Nanobody mutations against the halobacterial protein FQU85_11945

The target is FQU85_11945, a UPF0212 protein from Halobacteria, possibly represented here by a single domain. Its site comprises a helix, a strand and nearby loops, and mixes acidic side chains with nonpolar surface. All structures here are models, and the effects on binding are estimates that no experiment has tested.

Target sequence: MDRRVVLEAAVPVYDVDTADEAVRIAIAKTGDSLNPDLNYVDIGPATRECPNCGEPENAAFVAADEGLVALELELTVYNVERDEHAARIARSELGRHLADVPLAVLDVADA

Starting nanobody sequence: QVQLQESGGGLVQAGGSLRLSCAASGTISSFWSMGWYRQAPGKEREFVATIFRNGYTLYADSVKGRFTISRDNAKNTVYLQMNSLKPEDTAVYYCAVGTRTFSRYDYWGQGTQVTVSS

Folding the sequences together gives this model.
């Protein structure tokens, strides 16, 4: 069975002035790190809601020309029987290409 | 193969509004990102706005608060609502769409002229 896995990556960026700039740079940097081996991974800004007010949170925090950007990475893992196995494979493959970037599995679903 | 059809450009007085549209047609019906860039005479093409499939939006600082990007996935169309227009917004506006990573736009439109008179 094929599984769709969604992960969050915490990507640092430097020499940025704004949250939007930080997100653009983080996506480009992550894409460069994954290409060409993992060119099938979808990369985008993470969406979150503030738990207290329900309003959307920014994907990036920027201070002193540095930023930390939450990205969602989405890929399909083929021919796995268990969600745990799909998540482990996805984290391992992404981790090999994204050195020193914290990764967390957010969701595993049927593809 | 994707074809992009831009519309909505024109001449407008400073402080006015325009709405740009870009419809994508062809063999690809799903795009990860859709966005707008612009190029004024004698300047490099610059980023204006992008919207992702999950609804997240990005704006250049120069337009944030004045421009609003939106998309209609059923019509494969991206829109740019431009309010409080300034003469420095005068440029050719290009639609761009990507199927995968944000850093790689696979298809670009031919551009639509926006002119803001003082």
């Amino acid at each position: 069975m094929d599984r769709r896995v969604v992960l969050e990556a915490a990507v640092p960026v430097y020499d940025v002035d704004t949250a939007d700039e930080a997100v653009r740079i983080a996506i480009a940097k992550t894409g460069d790190s994954l290409n060409p081996d993992l060119n099938y991974v979808d990369i985008g800004p993470a969406t979150r809601e503030c738990p207290n007010c329900g309003e959307p949170e920014n994907a990036a925090f920027v201070a002193a020309d540095e930023g930390l950007v939450a990205l969602e990475l989405e890929l399909t893992v083929y021919n796995v029987e268990r969600d745990e196995h799909a998540a482990r494979i996805a984290r391992s493959e992404l981790g090999r290409h994204l050195a020193d970037v914290p990764l967390a599995v957010l969701d595993v679903a049927d593809a | 193969q994707v074809q992009l059809q831009e519309s909505g450009g024109g001449l407008v007085q400073a402080g006015g509004s325009l709405r740009l549209s870009c419809a994508a047609s062809g063999t690809i019906s799903s795009f990860w990102s859709m966005g707008w860039y612009r190029q004024a005479p004698g300047k490099e093409r610059e980023f204006v706005a992008t919207i992702f499939r999950n609804g997240y939006t990005l704006y250049a600082d120069s337009v944030k608060g004045r421009f609003t990007i939106s998309r209609d996935n059923a019509k494969n169309t991206v829109y740019l609502q431009m309010n409080s227009l300034k003469p420095e917004d005068t440029a050719v506006y290009y639609c761009a769409v990507g199927t995968r990573t944000f850093s790689r736009y696979d298809y670009w439109g031919q551009g639509t002229q926006v002119t803001v008179s003082s």

Numbering runs sequentially along each chain, without an antibody scheme. All mutations are in the nanobody, and each variant is compared with the parent, the best design so far.

Initially, the nanobody's W32 in CDR1 lies against target strand residues D42, I43 and G44. CDR2 reaches from target D20 on the helix to P45 and the loop beyond, while CDR3 meets D42 and I43. Framework residues F47 and K64 contact target R24 and D20, respectively.

The first variant changes N to Q at position 54 and Y to N at position 59, both in CDR2. N54 hydrogen-bonds to the backbone of target P45 and touches T47, while the backbone of Y59 bonds to target D20. A large loss is predicted, and no reliable pose emerges. The longer glutamine may overshoot its partner, though either mutation could be responsible.

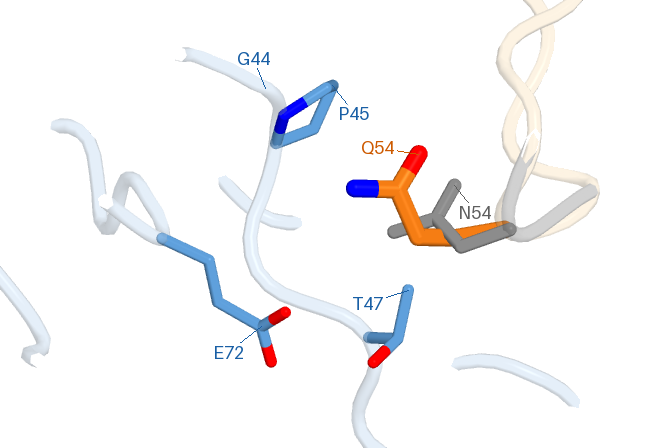
N to Q at position 54 near target P45 and T47, with the old side chain gray, the new one orange and target residues blue. The close-ups each come from a single predicted structure, whose polar contacts are dashed; only those that persist from model to model count as bonds in the text.

Next come F to N at position 52 and Y to D at position 59. F52, in CDR2, rests on target I27 and P45, and Y59 supplies the backbone bond to D20. The pair is predicted to be strongly deleterious, with no dependable pose. Plausibly, asparagine covers the nonpolar patch poorly, and aspartate adds negative charge near D20.

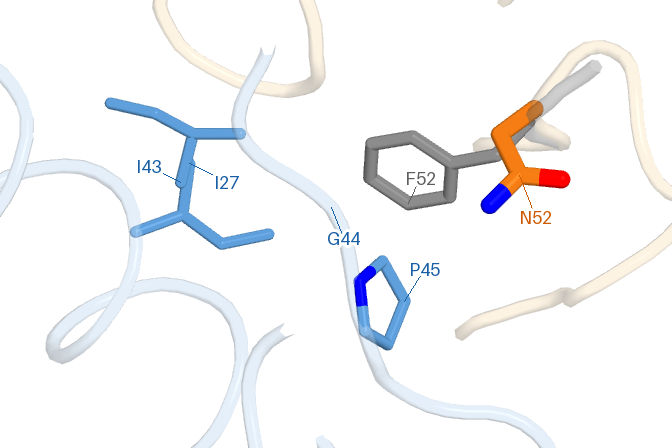
F to N at position 52, overlaid on the parent's pose near target I27 and P45.

Another variant combines Y to W at position 56 in CDR2 with R to L at position 100 in CDR3. Y56 lies against target P45, T47 and A59 and bonds to the A59 backbone, while R100 forms a salt bridge with target D42. Binding is predicted to be severely impaired. Without a trustworthy pose, the larger ring and the lost charge cannot be told apart as causes.

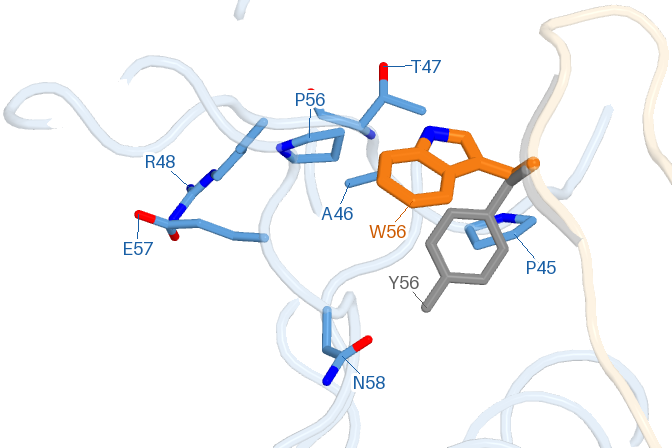
Y to W at position 56, overlaid on the parent's pose near target P45, T47 and N58.

The same contacts are at stake with Y to V at position 56 and R to Y at position 100, joined by F to I at position 102, where the ring grazes target I27. The predicted loss is large and the pose uncertain. Valine has no polar side-chain group to bond with the target loop, which may contribute.

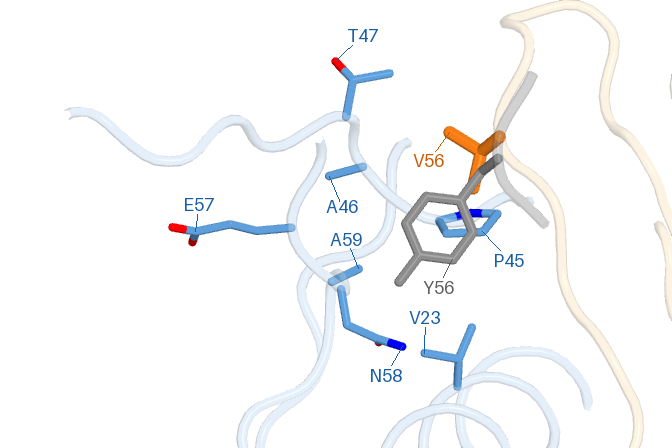
Y to V at position 56, near target P45, T47 and A59.

A single CDR3 mutation, T to G at position 101, removes a side chain that leans on target I43. It is predicted to be beneficial and is carried forward. The glycine backbone hydrogen-bonds to target D42, while the nanobody's F52 gains contact with target G44 and its D61 bonds to target T18. Glycine's small size and flexibility probably let the loop approach the strand.

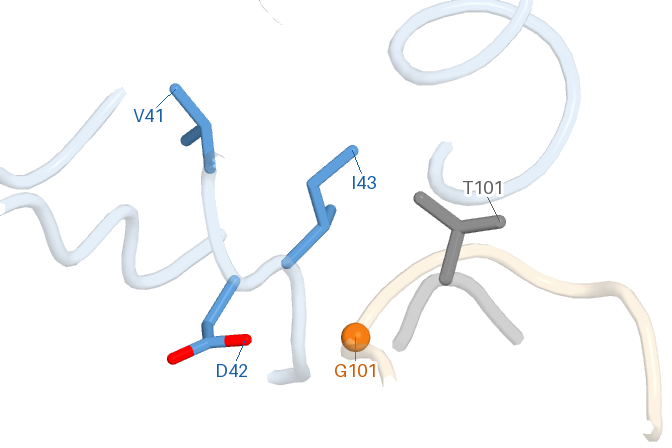
T to G at position 101, beside target D42 and I43.

On this parent, CDR3 receives R to N at position 100, S to Y at position 103 and Y to P at position 105. R100 now bonds to the backbone of target N39, S103 skims I27, and Y105 makes no lasting contact. The result is a predicted gain, and all three are kept. Y103 settles on target A28, N100 lightly touches N39 and D42, and P105 stays clear, while the nanobody's R53 regains a salt bridge with D42. Added coverage of the helix is a plausible but unisolated cause.

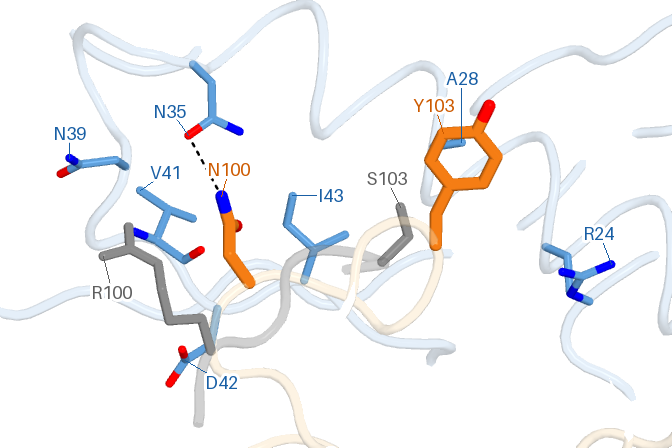
R to N at position 100 and S to Y at position 103, near target A28, N39 and D42.

The next mutations are W to N at position 32, G to V at position 101 and Y to L at position 103. W32 covers target D42 to G44 and bonds to the I43 backbone, G101 here only brushes I27 and I43, and Y103 rests on A28. Together they are predicted to impair binding sharply. N32 keeps the bond but packs only against D42, V101 loses contact, and L103 still reaches A28. Reduced coverage of the strand may explain much of this.

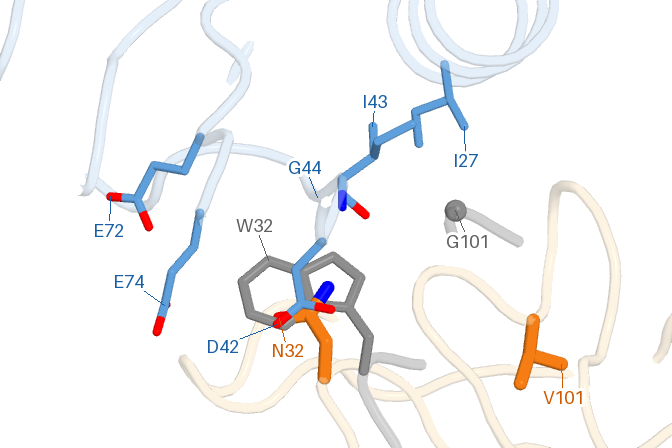
W to N at position 32 and G to V at position 101, beside target D42, I43 and G44.

F to N at position 52 returns, with N to D at position 100 and R to H at position 104. In the parent, F52 covers target I27, G44 and P45, N100 grazes N39 and D42, and R104 pairs with D32. A large loss is predicted, with no settled pose. Losing the ring and making CDR3 more negative beside acidic residues could both contribute.

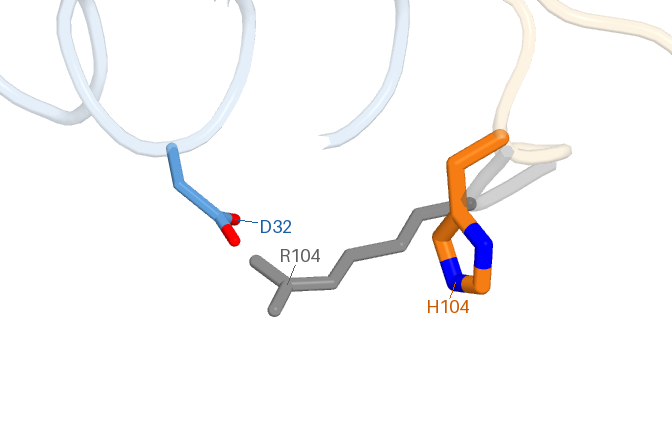
R to H at position 104, overlaid on the parent's pose beside target D32.

Y to Q at position 56, Y to G at position 59 and G to E at position 101 follow. Y56 contacts target P45, T47, N58 and A59, Y59 bonds to D20, and G101 sits lightly against I27 and I43. This set is predicted to be highly deleterious, and no credible pose results. Glutamate near target D42 is one suspect among the three.

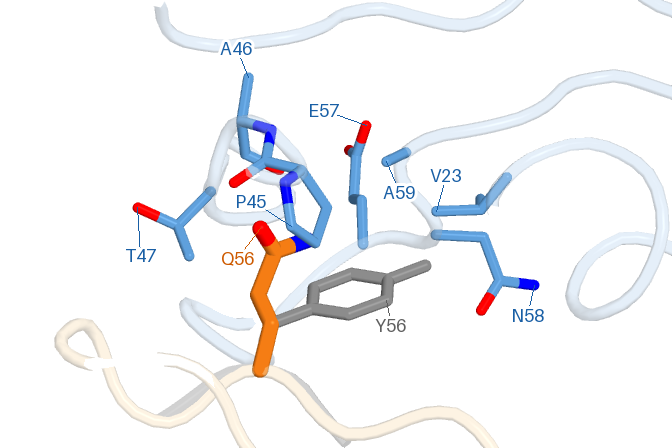
Y to Q at position 56, overlaid on the parent's pose near target P45, N58 and A59.

Another variant pairs L to V at position 58 in CDR2 with F to K at position 102. L58 contacts target D20 and V23, whereas F102 hardly reaches I27. Binding is predicted to improve greatly, and this becomes the parent. V58 adds contact with target R24, while K102 has no steady partner. The nanobody's N100 now rests on target D42 and its Y103 on N35. Compact valine may fit the helix better, and lysine may suit the acidic target, but their contributions are not separated.

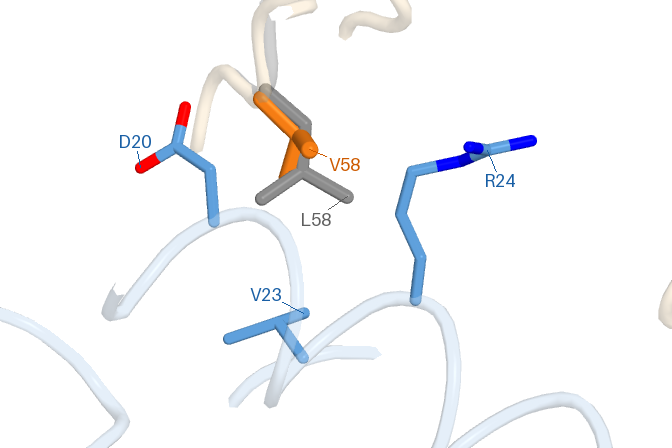
L to V at position 58, against target D20, V23 and R24.

V to N at position 58 is then combined with G to V at position 101. V58 sits on target D20, V23 and R24, and the G101 backbone bonds to D42. The predicted loss is large, leaving no reliable pose. A polar group may suit V23 poorly, and a branched side chain may keep CDR3 from the strand.

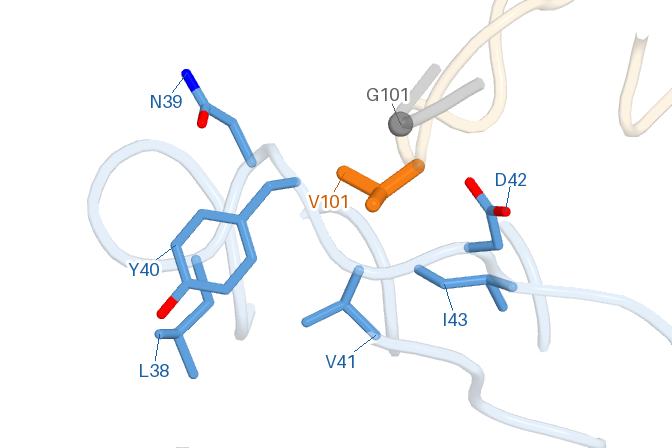
G to V at position 101, near target V41, D42 and I43.

Y to N at position 56, made alone, removes the ring lying against target P45, T47, N58 and A59 and its bond to A59. It is predicted to be neutral, so the parent stays. N56 touches target P45 and hydrogen-bonds to T47 and the backbones of P45 and A46. The nanobody's N54 gains a bond to target E72, but some packing is lost elsewhere and its D61 nears the like-charged target E21. New polar contacts apparently offset the missing ring.

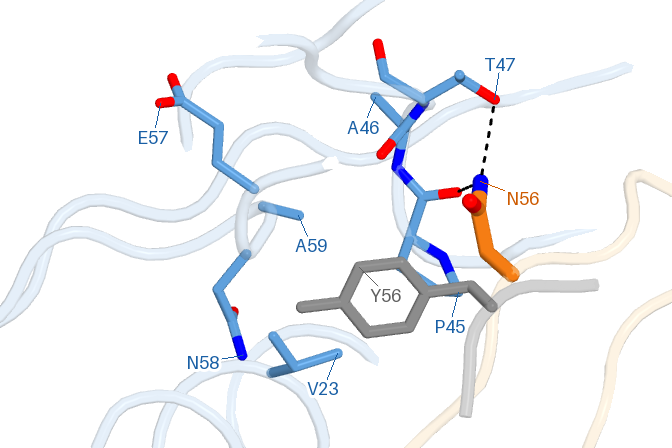
Y to N at position 56, near target P45, A46 and T47.

F to S at position 52, also alone, takes the ring off target I27, G44 and P45. The mutation is predicted to be strongly deleterious. The nanobody adopts a different pose, with S52 bonding to target D32, which suggests that the ring anchors the parent's orientation.

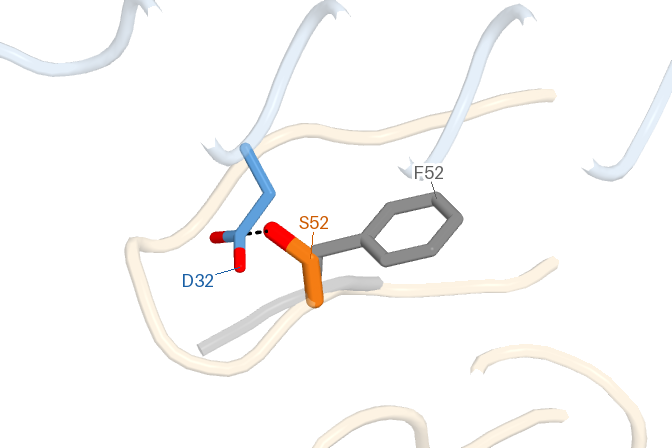
F to S at position 52 near target D32, with the parent overlaid on the new pose.

In CDR3, Y to G at position 103 accompanies R to E at position 104. Y103 covers target A28, G31, D32 and N35 and bonds to D32, which also forms a salt bridge with R104. A major loss is predicted. G103 only skims target I27 and E104 has no stable contact, so this end of the helix is probably left unsecured.

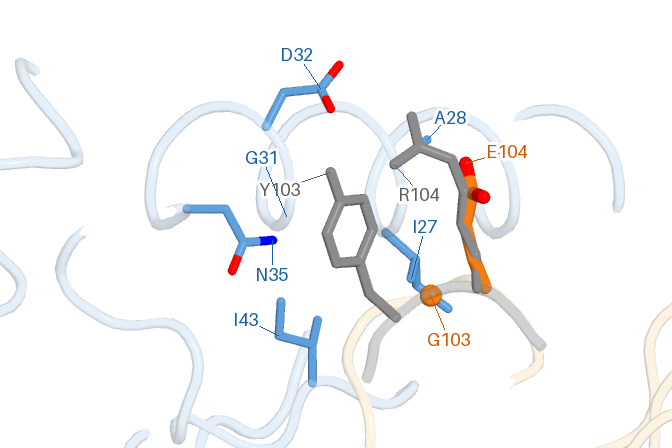
Y to G at position 103 and R to E at position 104, near target A28, D32 and N35.

F to R at position 52 and R to K at position 104 alter the ring over target I27, G44 and P45 and the partner of D32. They are predicted to impair binding heavily, with no dependable pose. Since lysine retains the positive charge, arginine on the nonpolar patch seems the likelier cause.

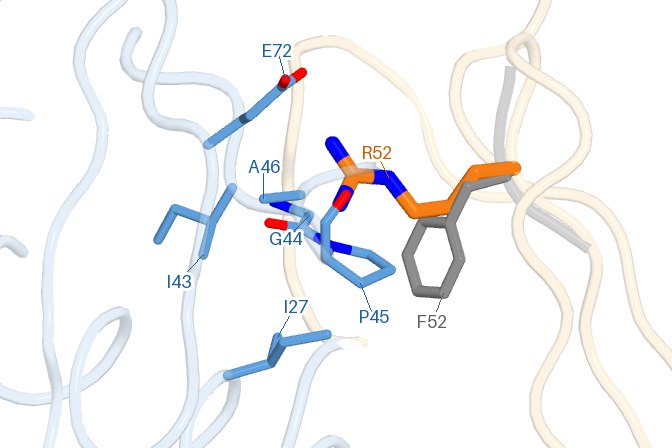
F to R at position 52, overlaid on the parent's pose near target I27, G44 and P45.

T to V at position 57, V to T at position 58 and R to Y at position 104 come next. T57 grazes target D20, V58 contacts D20, V23 and R24, and R104 pairs with D32. The outcome is a large predicted loss. V57 and Y104 make no lasting contact, T58 retains only target V23, and the nanobody's Y103 stops packing against D32 and N35. The hold on both ends of the helix appears to loosen.

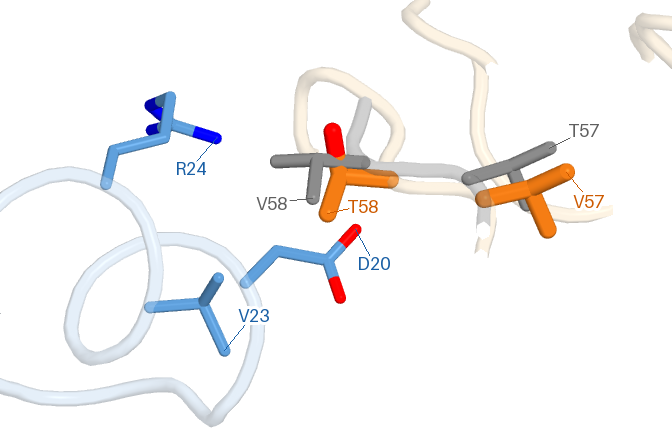
V to T at position 58 and T to V at position 57, near target D20, V23 and R24.

Y to S at position 59 joins N to D at position 100 and G to D at position 101. The Y59 backbone bonds to target D20, N100 rests on D42, and the G101 backbone bonds to D42. The combination is predicted to be very deleterious and yields no reliable pose. The new carboxylates would probably repel D42.

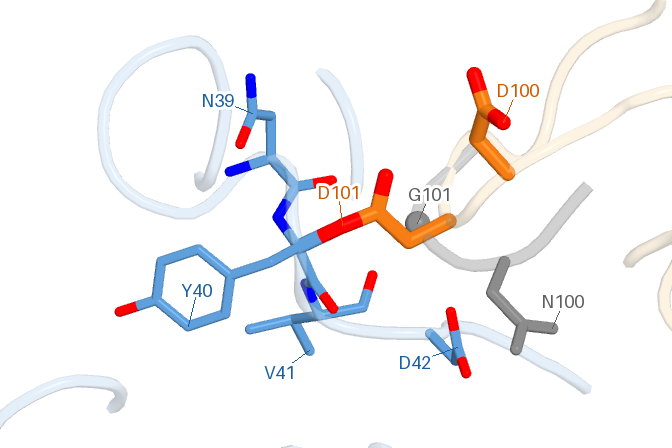
G to D at position 101 and N to D at position 100, near target N39 and D42.

The best design overall carries V58, N100, G101, K102, Y103 and P105. It has a confidently modeled interface and is predicted to bind far better than the starting nanobody.

Final nanobody sequence: QVQLQESGGGLVQAGGSLRLSCAASGTISSFWSMGWYRQAPGKEREFVATIFRNGYTVYADSVKGRFTISRDNAKNTVYLQMNSLKPEDTAVYYCAVGTNGKYRPDYWGQGTQVTVSS

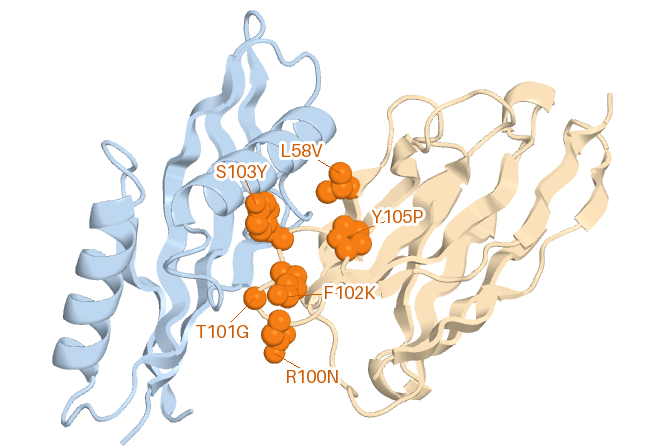
The final complex, with the target pale blue, the nanobody pale orange and the mutated side chains as orange spheres.

The predictions favor aromatic cover of the target's strand and nonpolar patch, with the nanobody's W32 along target D42 to G44 and its F52 over I27, G44 and P45. They favor glycine at position 101, whose backbone can reach target D42. Position 56 accepts tyrosine or asparagine, each able to hydrogen-bond to the target backbone. Along the helix, the preferred design places a compact nonpolar V58 against target V23 and R24, Y103 over A28 to N35, and a positive R104 beside D32, while the Y59 backbone and K64 hold target D20.

The models argue against polar or charged replacements for the nanobody's F52, polar residues at position 58, side chains at position 101, and acidic residues facing target D32 or D42. Single mutations support the preferences at positions 52, 56 and 101, while the rest come from combined mutations or modeled contacts and are less certain.